Interviewer: An arginine sits amid the hydrophobic side chains of a short helix in our target, large ribosomal subunit protein uL15m from Schizosaccharomyces pombe.

The target sequence is: KPGFEGGQTPITKLFPKVGHSTGHLKKPLRLGLGRVQEWIDRGRLDASKTITMKDLLDSRCCRGIKHGVELTADEPGLLKTAISIEVSKATVQAIQQIKNAGGSITTVYFSPLALRAHLHPSSFRTPPRPPLPVSKKDIRYYTNPHFAGYLANVKNIRELYYGDQRFPYEPIVKDK

The starting minibinder is: GGGDEDDEELLERIRRMVEQYMSPSKFLEIIRRGEESDSEEDQEAAADILTHLMEQYGLSRDQAIEAIRRLAAQQ

Modelled complex:
């Protein structure tokens, strides 16, 4: 049986190769809960619905969200409003403060392309379903309830990754 | 797996993902523009696409570009 369609360079080995790490220099934008509270107080963020990273960008609470947002809380008592918020990362202190205010937080994995599509959807077809994390580090983070990971409450994580889904994703999972 | 059938399944998985965002031909245009342009925005757009493919499918940069090239040729 012939190989891959005849281009100049066939794709002959498609599993990851050992040895190269990318993105260890890529840091999310840190956002303090005090600034979030300030934007809510000014009416620039709508606390009645789930606040997303796109809402943070559109309200100018954040500028230049290139690698996601990490919520931080350097002091207690910065956030007073019960909010529901979804960002890519959060410190434990920020998560605790949000919950103490009666709110909820979820950390959600975004690949660079999925983040671009989330923040700037006019350049894309429909809002794509974000891919699942693939690296051990990301899987560990987003399945850990200590970090409010969006996959922490999934009862059958193997079914999510390997279930009978026709579209759109069949991610490669390296850790069983 | 192994062999040609695993490669075709992976390419089809990549095709399904790519087409959620935009056409494979548009992805290829963005990648090529990022390689030829001095614009940081053009370079970042191409990098976002390539990094996604490299991380999600375990591809090298050249493999990711070739996958998109083949998908665009099927259009």
């Amino acid at each position: 049986k012939p190989g891959f369609e005849g281009g100049q360079t066939p794709i002959t080995k498609l599993f990851p190769k050992v040895g190269h790490s990318t993105g260890h220099l890529k840091k999310p934008l840190r956002l303090g809960l005090g600034r979030v509270q300030e934007w809510i107080d000014r009416g620039r963020l709508d606390a009645s619905k789930t606040i997303t990273m796109k809402d943070l960008l559109d309200s100018r609470c954040c500028r230049g969200i290139k690698h996601g947002v990490e919520l931080t809380a350097d002091e207690p008592g910065l956030l007073k409003t019960a909010i529901s918020i979804e960002v890519s990362k959060a410190t434990v202190q920020a998560i605790q403060q949000i919950k103490n205010a009666g709110g909820s937080i979820t950390t959600v994995y975004f690949s660079p392309l999925a983040l671009r599509a989330h923040l700037h959807p006019s350049s894309f077809r429909t809002p794509p379903r974000p891919p699942l994390p693939v690296s051990k580090k990301d899987i560990r983070y987003y399945t850990n309830p200590h970090f409010a990971g969006y996959l922490a409450n999934v009862k059958n994580i193997r079914e999510l990754y390997y279930g009978d889904q026709r579209f759109p994703y069949e991610p490669i999972v390296k850790d069983k | 797996g192994g062999g040609d059938e695993d490669d075709e399944e992976l390419l089809e998985r990549i095709r399904r993902m790519v087409e959620q965002y935009m056409s494979p031909s548009k992805f290829l245009e963005i990648i090529r523009r990022g390689e030829e342009s001095d614009s940081e925005e053009d370079q970042e757009a191409a990098a976002d696409i390539l990094t996604h493919l490299m991380e999600q499918y375990g591809l090298s940069r050249d493999q990711a570009i070739e996958a998109i090239r083949r998908l665009a040729a099927q259009q």

How do they meet?

Designer: That arginine, target Arg116, forms salt bridges with binder Glu41 and Asp48, while binder Tyr21 lies against the neighboring hydrophobic patch. All structures and outcomes here are computed predictions, and real binding may differ.

Interviewer: What does Thr51→Glu do in the binder's third helix?

Designer: Thr51 rests against target Pro112. With glutamate, predicted binding is improved, making this the running best. The binder shifts but keeps the same contact, which leaves the gain unexplained.

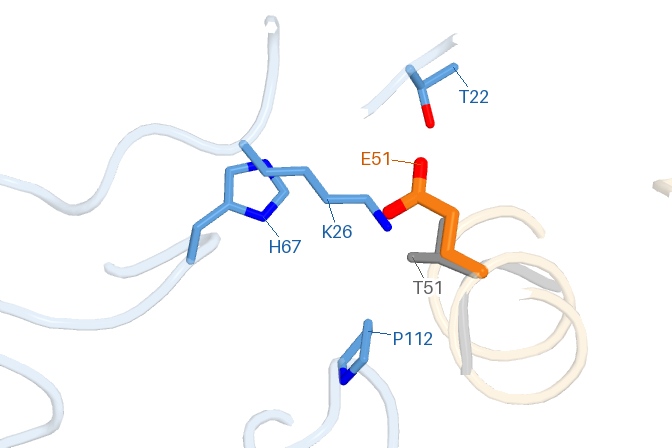
Thr51→Glu, with the old side chain gray, the new one orange, and target Thr22, Lys26, His67 and Pro112 blue. Only one of the repeated predictions is pictured each time, with dashes for its possible hydrogen bonds; only those that persist from model to model count as bonds in the text.

Interviewer: And Glu35→Leu + Ala47→Ser?

Designer: These sit in the second and third helices, neither in steady contact with the target. Predicted binding is essentially unchanged, so neither is kept. The new side chains find no partners either. The binder moves, gaining contacts at its amino terminus but losing Tyr21's backbone hydrogen bond to target Arg125.

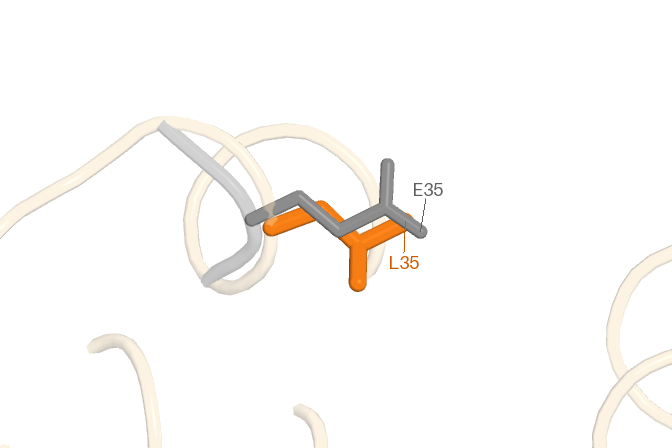
Glu35→Leu, with no target residue near enough to draw.

Interviewer: What about Gln20→Thr + Glu41→Tyr + Met54→Ser + Ile65→Thr?

Designer: Gln20 hydrogen-bonds to the backbone of target Arg129, Glu41 pairs with target Arg116, and the others have no stable contact. This design is a far poorer predicted binder and is dropped. It cannot be placed reliably on the target. Losing the salt bridge may contribute, but the mutations cannot be judged separately.

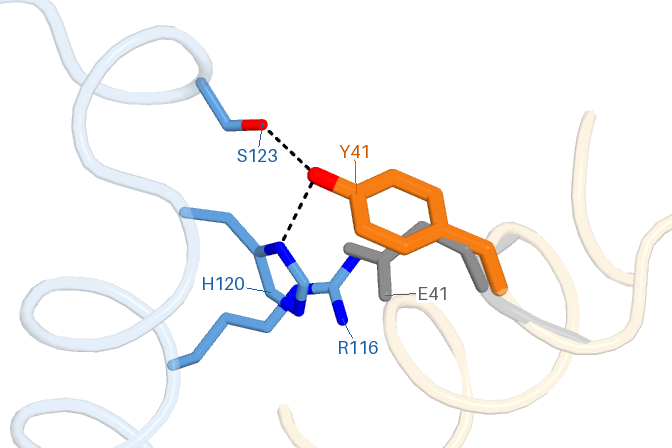
Glu41→Tyr beside target Arg116, His120 and Ser123.

Interviewer: How does Ser39→Asp + Glu66→Ala fare?

Designer: Neither Ser39, in a loop, nor Glu66, in the fourth helix, holds the target. The pair is predicted to be tolerated, without gain, so the running best stands. Ala66 grazes target Leu14 and Asp39 stays free, so they seem to add little.

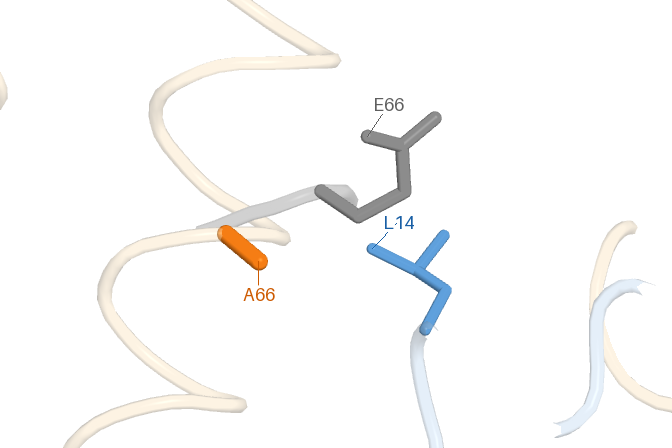
Glu66→Ala near target Leu14.

Interviewer: What happens with Tyr21→Phe + Ala45→Phe?

Designer: Tyr21, in the first helix, contacts target Leu113, Ala114, Ala117, Phe124 and Pro128. Ala45, in the third, just brushes target Arg116. The combination is computed to be favorable and is carried forward. Phe21 keeps most of tyrosine's contacts, while Phe45 lies against target Arg116 and Phe124, plausibly filling space that alanine leaves open.

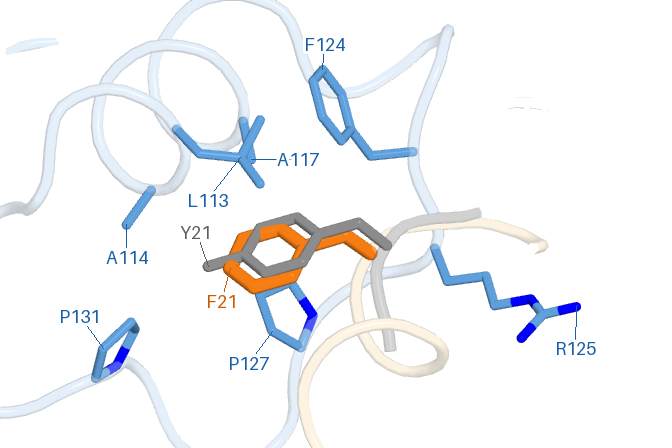
Tyr21→Phe among target Leu113, Ala114, Ala117 and Phe124.

Interviewer: And Phe45→Ala alone?

Designer: This removes the ring lying against target Arg116 and Phe124. Predicted binding is greatly reduced, so Phe45 stays. Alanine hardly reaches Arg116, and binder Glu41 loses its salt bridge as the pose changes. In this design, the ring apparently supports the arrangement around the arginine.

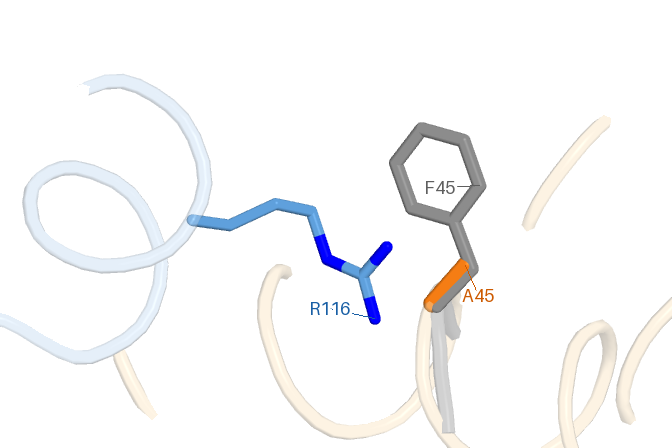
Phe45→Ala next to target Arg116.

Interviewer: What of Phe21→Tyr + Ser39→Asp?

Designer: Phe21 occupies the patch around target Leu113, and Ser39 has no lasting partner. The result is a better predicted binder and becomes the running best. Tyr21 touches the same residues, Asp39 remains free, and a shift brings binder Arg13 against target Asp164. These contacts don't reveal which mutation helps.

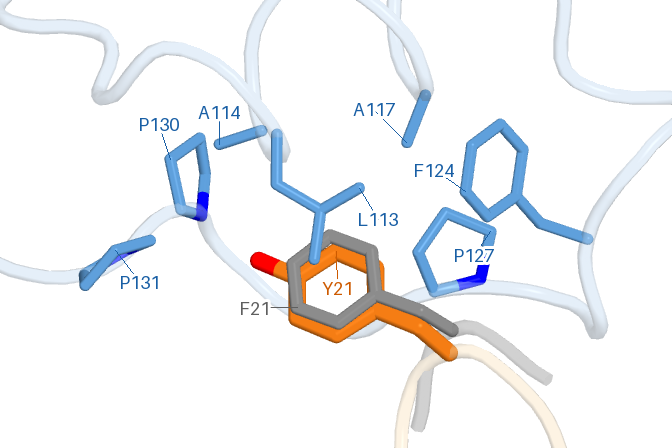
Phe21→Tyr with target Leu113, Ala114, Ala117 and Phe124.

Interviewer: How about Glu35→Leu + Phe45→Ala + Ala47→Ser + Glu66→Ala?

Designer: Of these, only Phe45 steadily touches the target, at Arg116 and Phe124. The set is predicted to be advantageous, and all four are kept. In a shifted pose, Leu35 meets target Ile11 and Leu14, Ser47 meets target Val18, and Ala45 reaches Arg116. Binder Ile30 now covers target Phe124, and binder Ile31 meets target Phe4. This broader hydrophobic contact may be why the ring at position 45 is now dispensable.

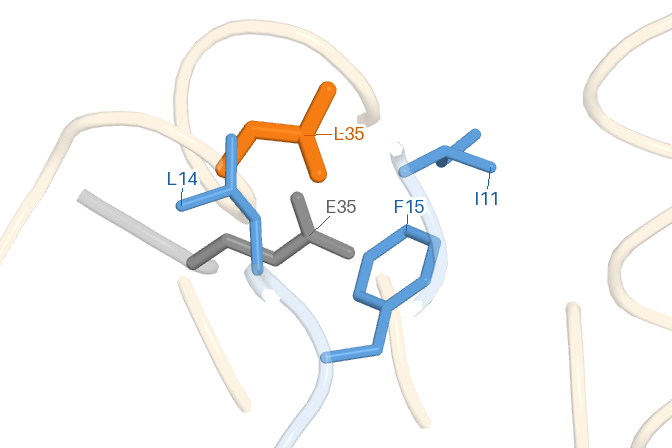
Glu35→Leu with target Ile11, Leu14 and Phe15.

Interviewer: What does Leu35→Glu do by itself?

Designer: Leu35 nestles against target Ile11 and Leu14. Replacing it is computed to be strongly unfavorable, so leucine remains. Glutamate finds no steady partner, and the binder moves, parting Ile30 from target Phe124. A charge probably suits this greasy patch poorly. Leucine's value seems to depend on a pose that reaches the patch, since the earlier design with Leu35 shows neither contact nor gain.

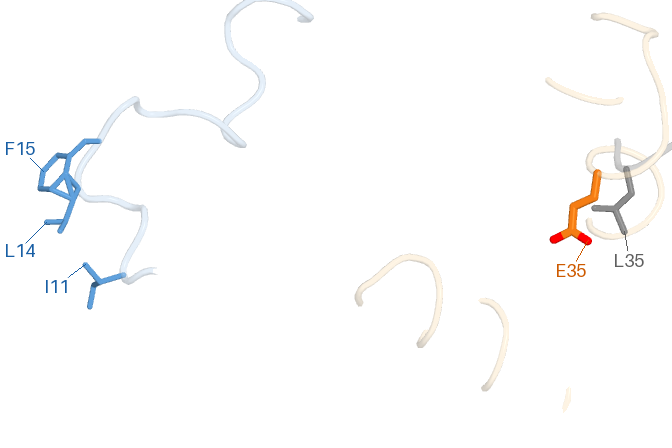
Leu35→Glu with target Ile11, Leu14 and Phe15.

Interviewer: And Lys26→His + Arg32→Leu, in the second helix?

Designer: Lys26 skims target Ser123, while Arg32 has no consistent contact. Predicted binding is sharply reduced, and both mutations are discarded. No dependable pose emerges, and the sparse original contacts don't explain why.

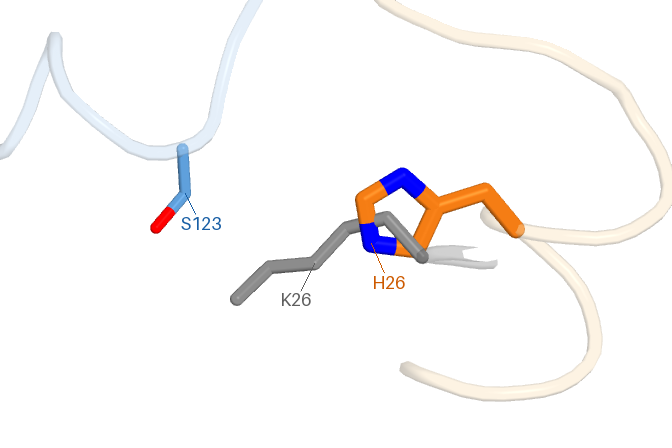
Lys26→His near target Ser123.

Interviewer: What about Glu19→Lys, in the first helix?

Designer: Glu19 hydrogen-bonds through its backbone to target Arg125. The charge reversal leaves predicted binding about unchanged, and the running best keeps glutamate. Lysine makes the same bond, presumably because a backbone contact depends little on the side chain.

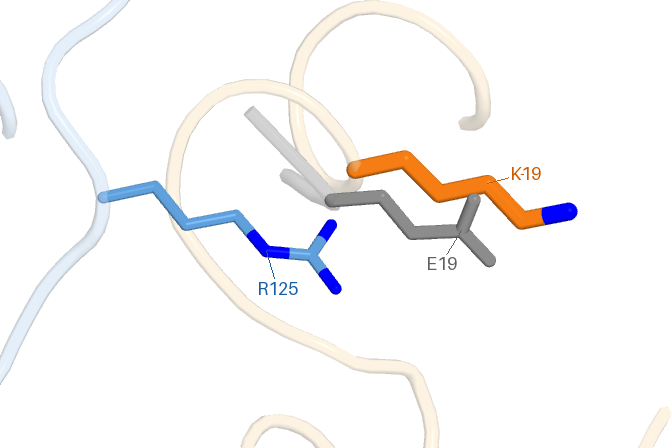
Glu19→Lys beside target Arg125.

Interviewer: How does Glu41→Tyr + Ala73→Phe turn out?

Designer: Glu41 pairs with target Arg116, and Ala73, in the fourth helix, lightly touches target Lys1. The pair is predicted to be severely damaging and is not kept. The binder again has no reliable placement. Both designs with Tyr41 behave this way, suggesting that the arginine needs its acidic partner, though neither isolates that mutation.

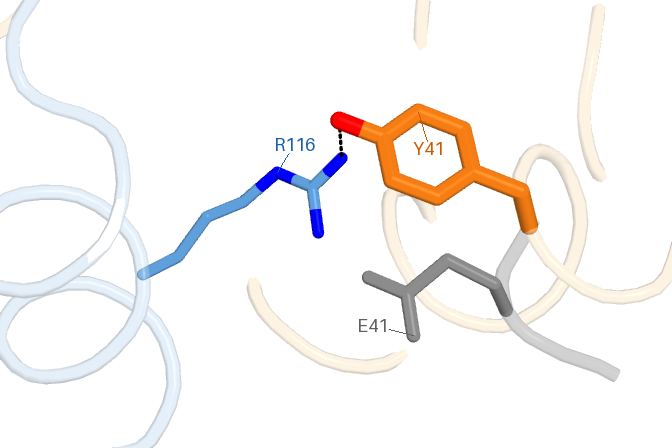
Glu41→Tyr next to target Arg116.

Interviewer: And Tyr21→Phe + Ser60→Asn?

Designer: Tyr21 now contacts target Leu113, Ala114, Ala117 and Pro127, while Ser60, in a loop, has no steady partner. The change is computed to be roughly neutral, so the running best holds. Phe21 keeps those contacts and the backbone bond, adding target Pro131, and Asn60 stays free. The ring appears to matter more than its hydroxyl here.

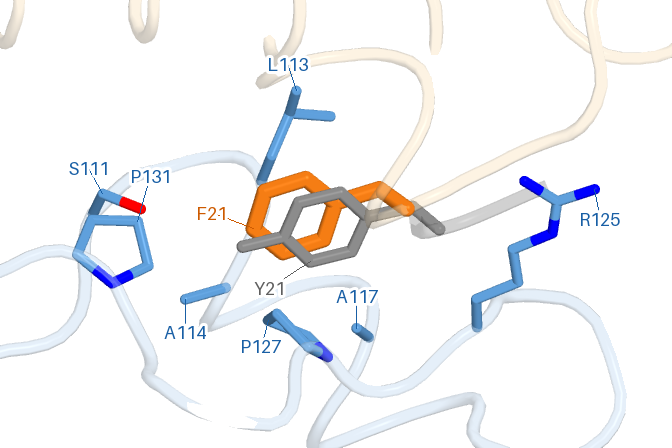
Tyr21→Phe among target Leu113, Ala114, Ala117, Pro127 and Pro131.

Interviewer: What comes of Gln20→Ile + Glu44→Gln?

Designer: Gln20 leans on target Pro127, and Glu44, in the third helix, on target Lys66. This is a much poorer predicted binder and is set aside. Ile20 adds target Pro168 and Tyr169, and Gln44 still touches Lys66, but binder Met22, Ile30 and Ile31 lose hydrophobic contacts. Isoleucine may draw the binder out of position, or losing the charge near Lys66 may hurt.

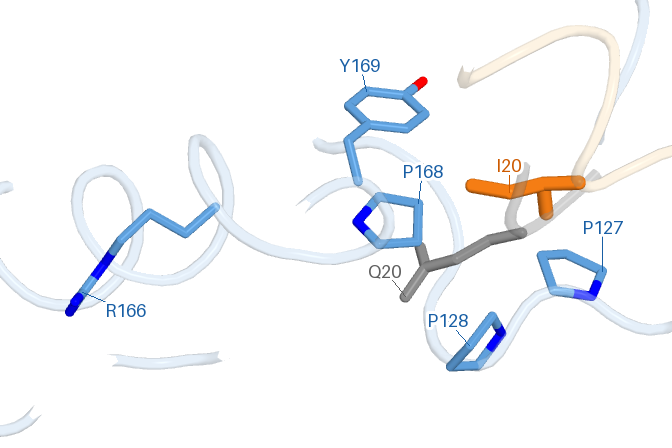
Gln20→Ile with target Pro127, Pro168 and Tyr169.

Interviewer: Which design is best overall?

Designer: The one carrying Glu35→Leu + Ser39→Asp + Ala47→Ser + Thr51→Glu + Glu66→Ala. Its predicted binding is greatly improved over the start, with a confidently modelled interface.

Its sequence is: GGGDEDDEELLERIRRMVEQYMSPSKFLEIIRRGLESDDEEDQEAASDILEHLMEQYGLSRDQAIAAIRRLAAQQ

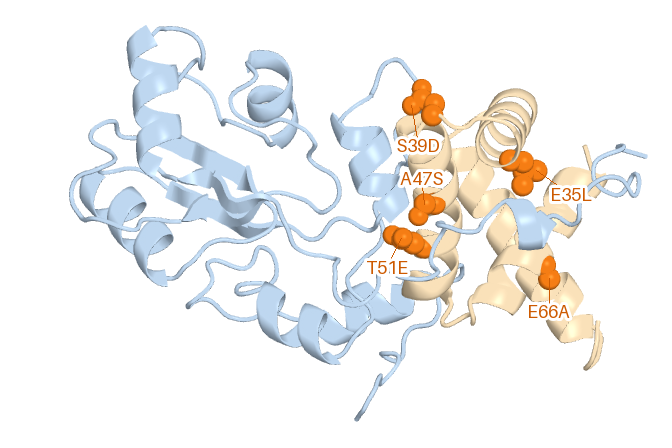
The whole complex, with the target pale blue, the binder pale orange, and side chains differing from the start as orange spheres.

Interviewer: So what does this target want from a binder?

Designer: The predictions favor covering two hydrophobic areas. Around target Leu113 and Phe124, that means an aromatic ring at binder position 21, backbone-bonded to target Arg125 and accompanied by Met22 and Ile30. Near the target's amino terminus, it means binder Leu35 against target Ile11 and Leu14.

They also favor acidic binder residues at 41 and 48 facing target Arg116, and glutamate over threonine at 51. Position 45 benefits from phenylalanine in one pose, while alanine serves in another. They argue against glutamate at 35 once that patch is within reach and, less certainly, against tyrosine at 41 or new contacts that cost the existing hydrophobic packing.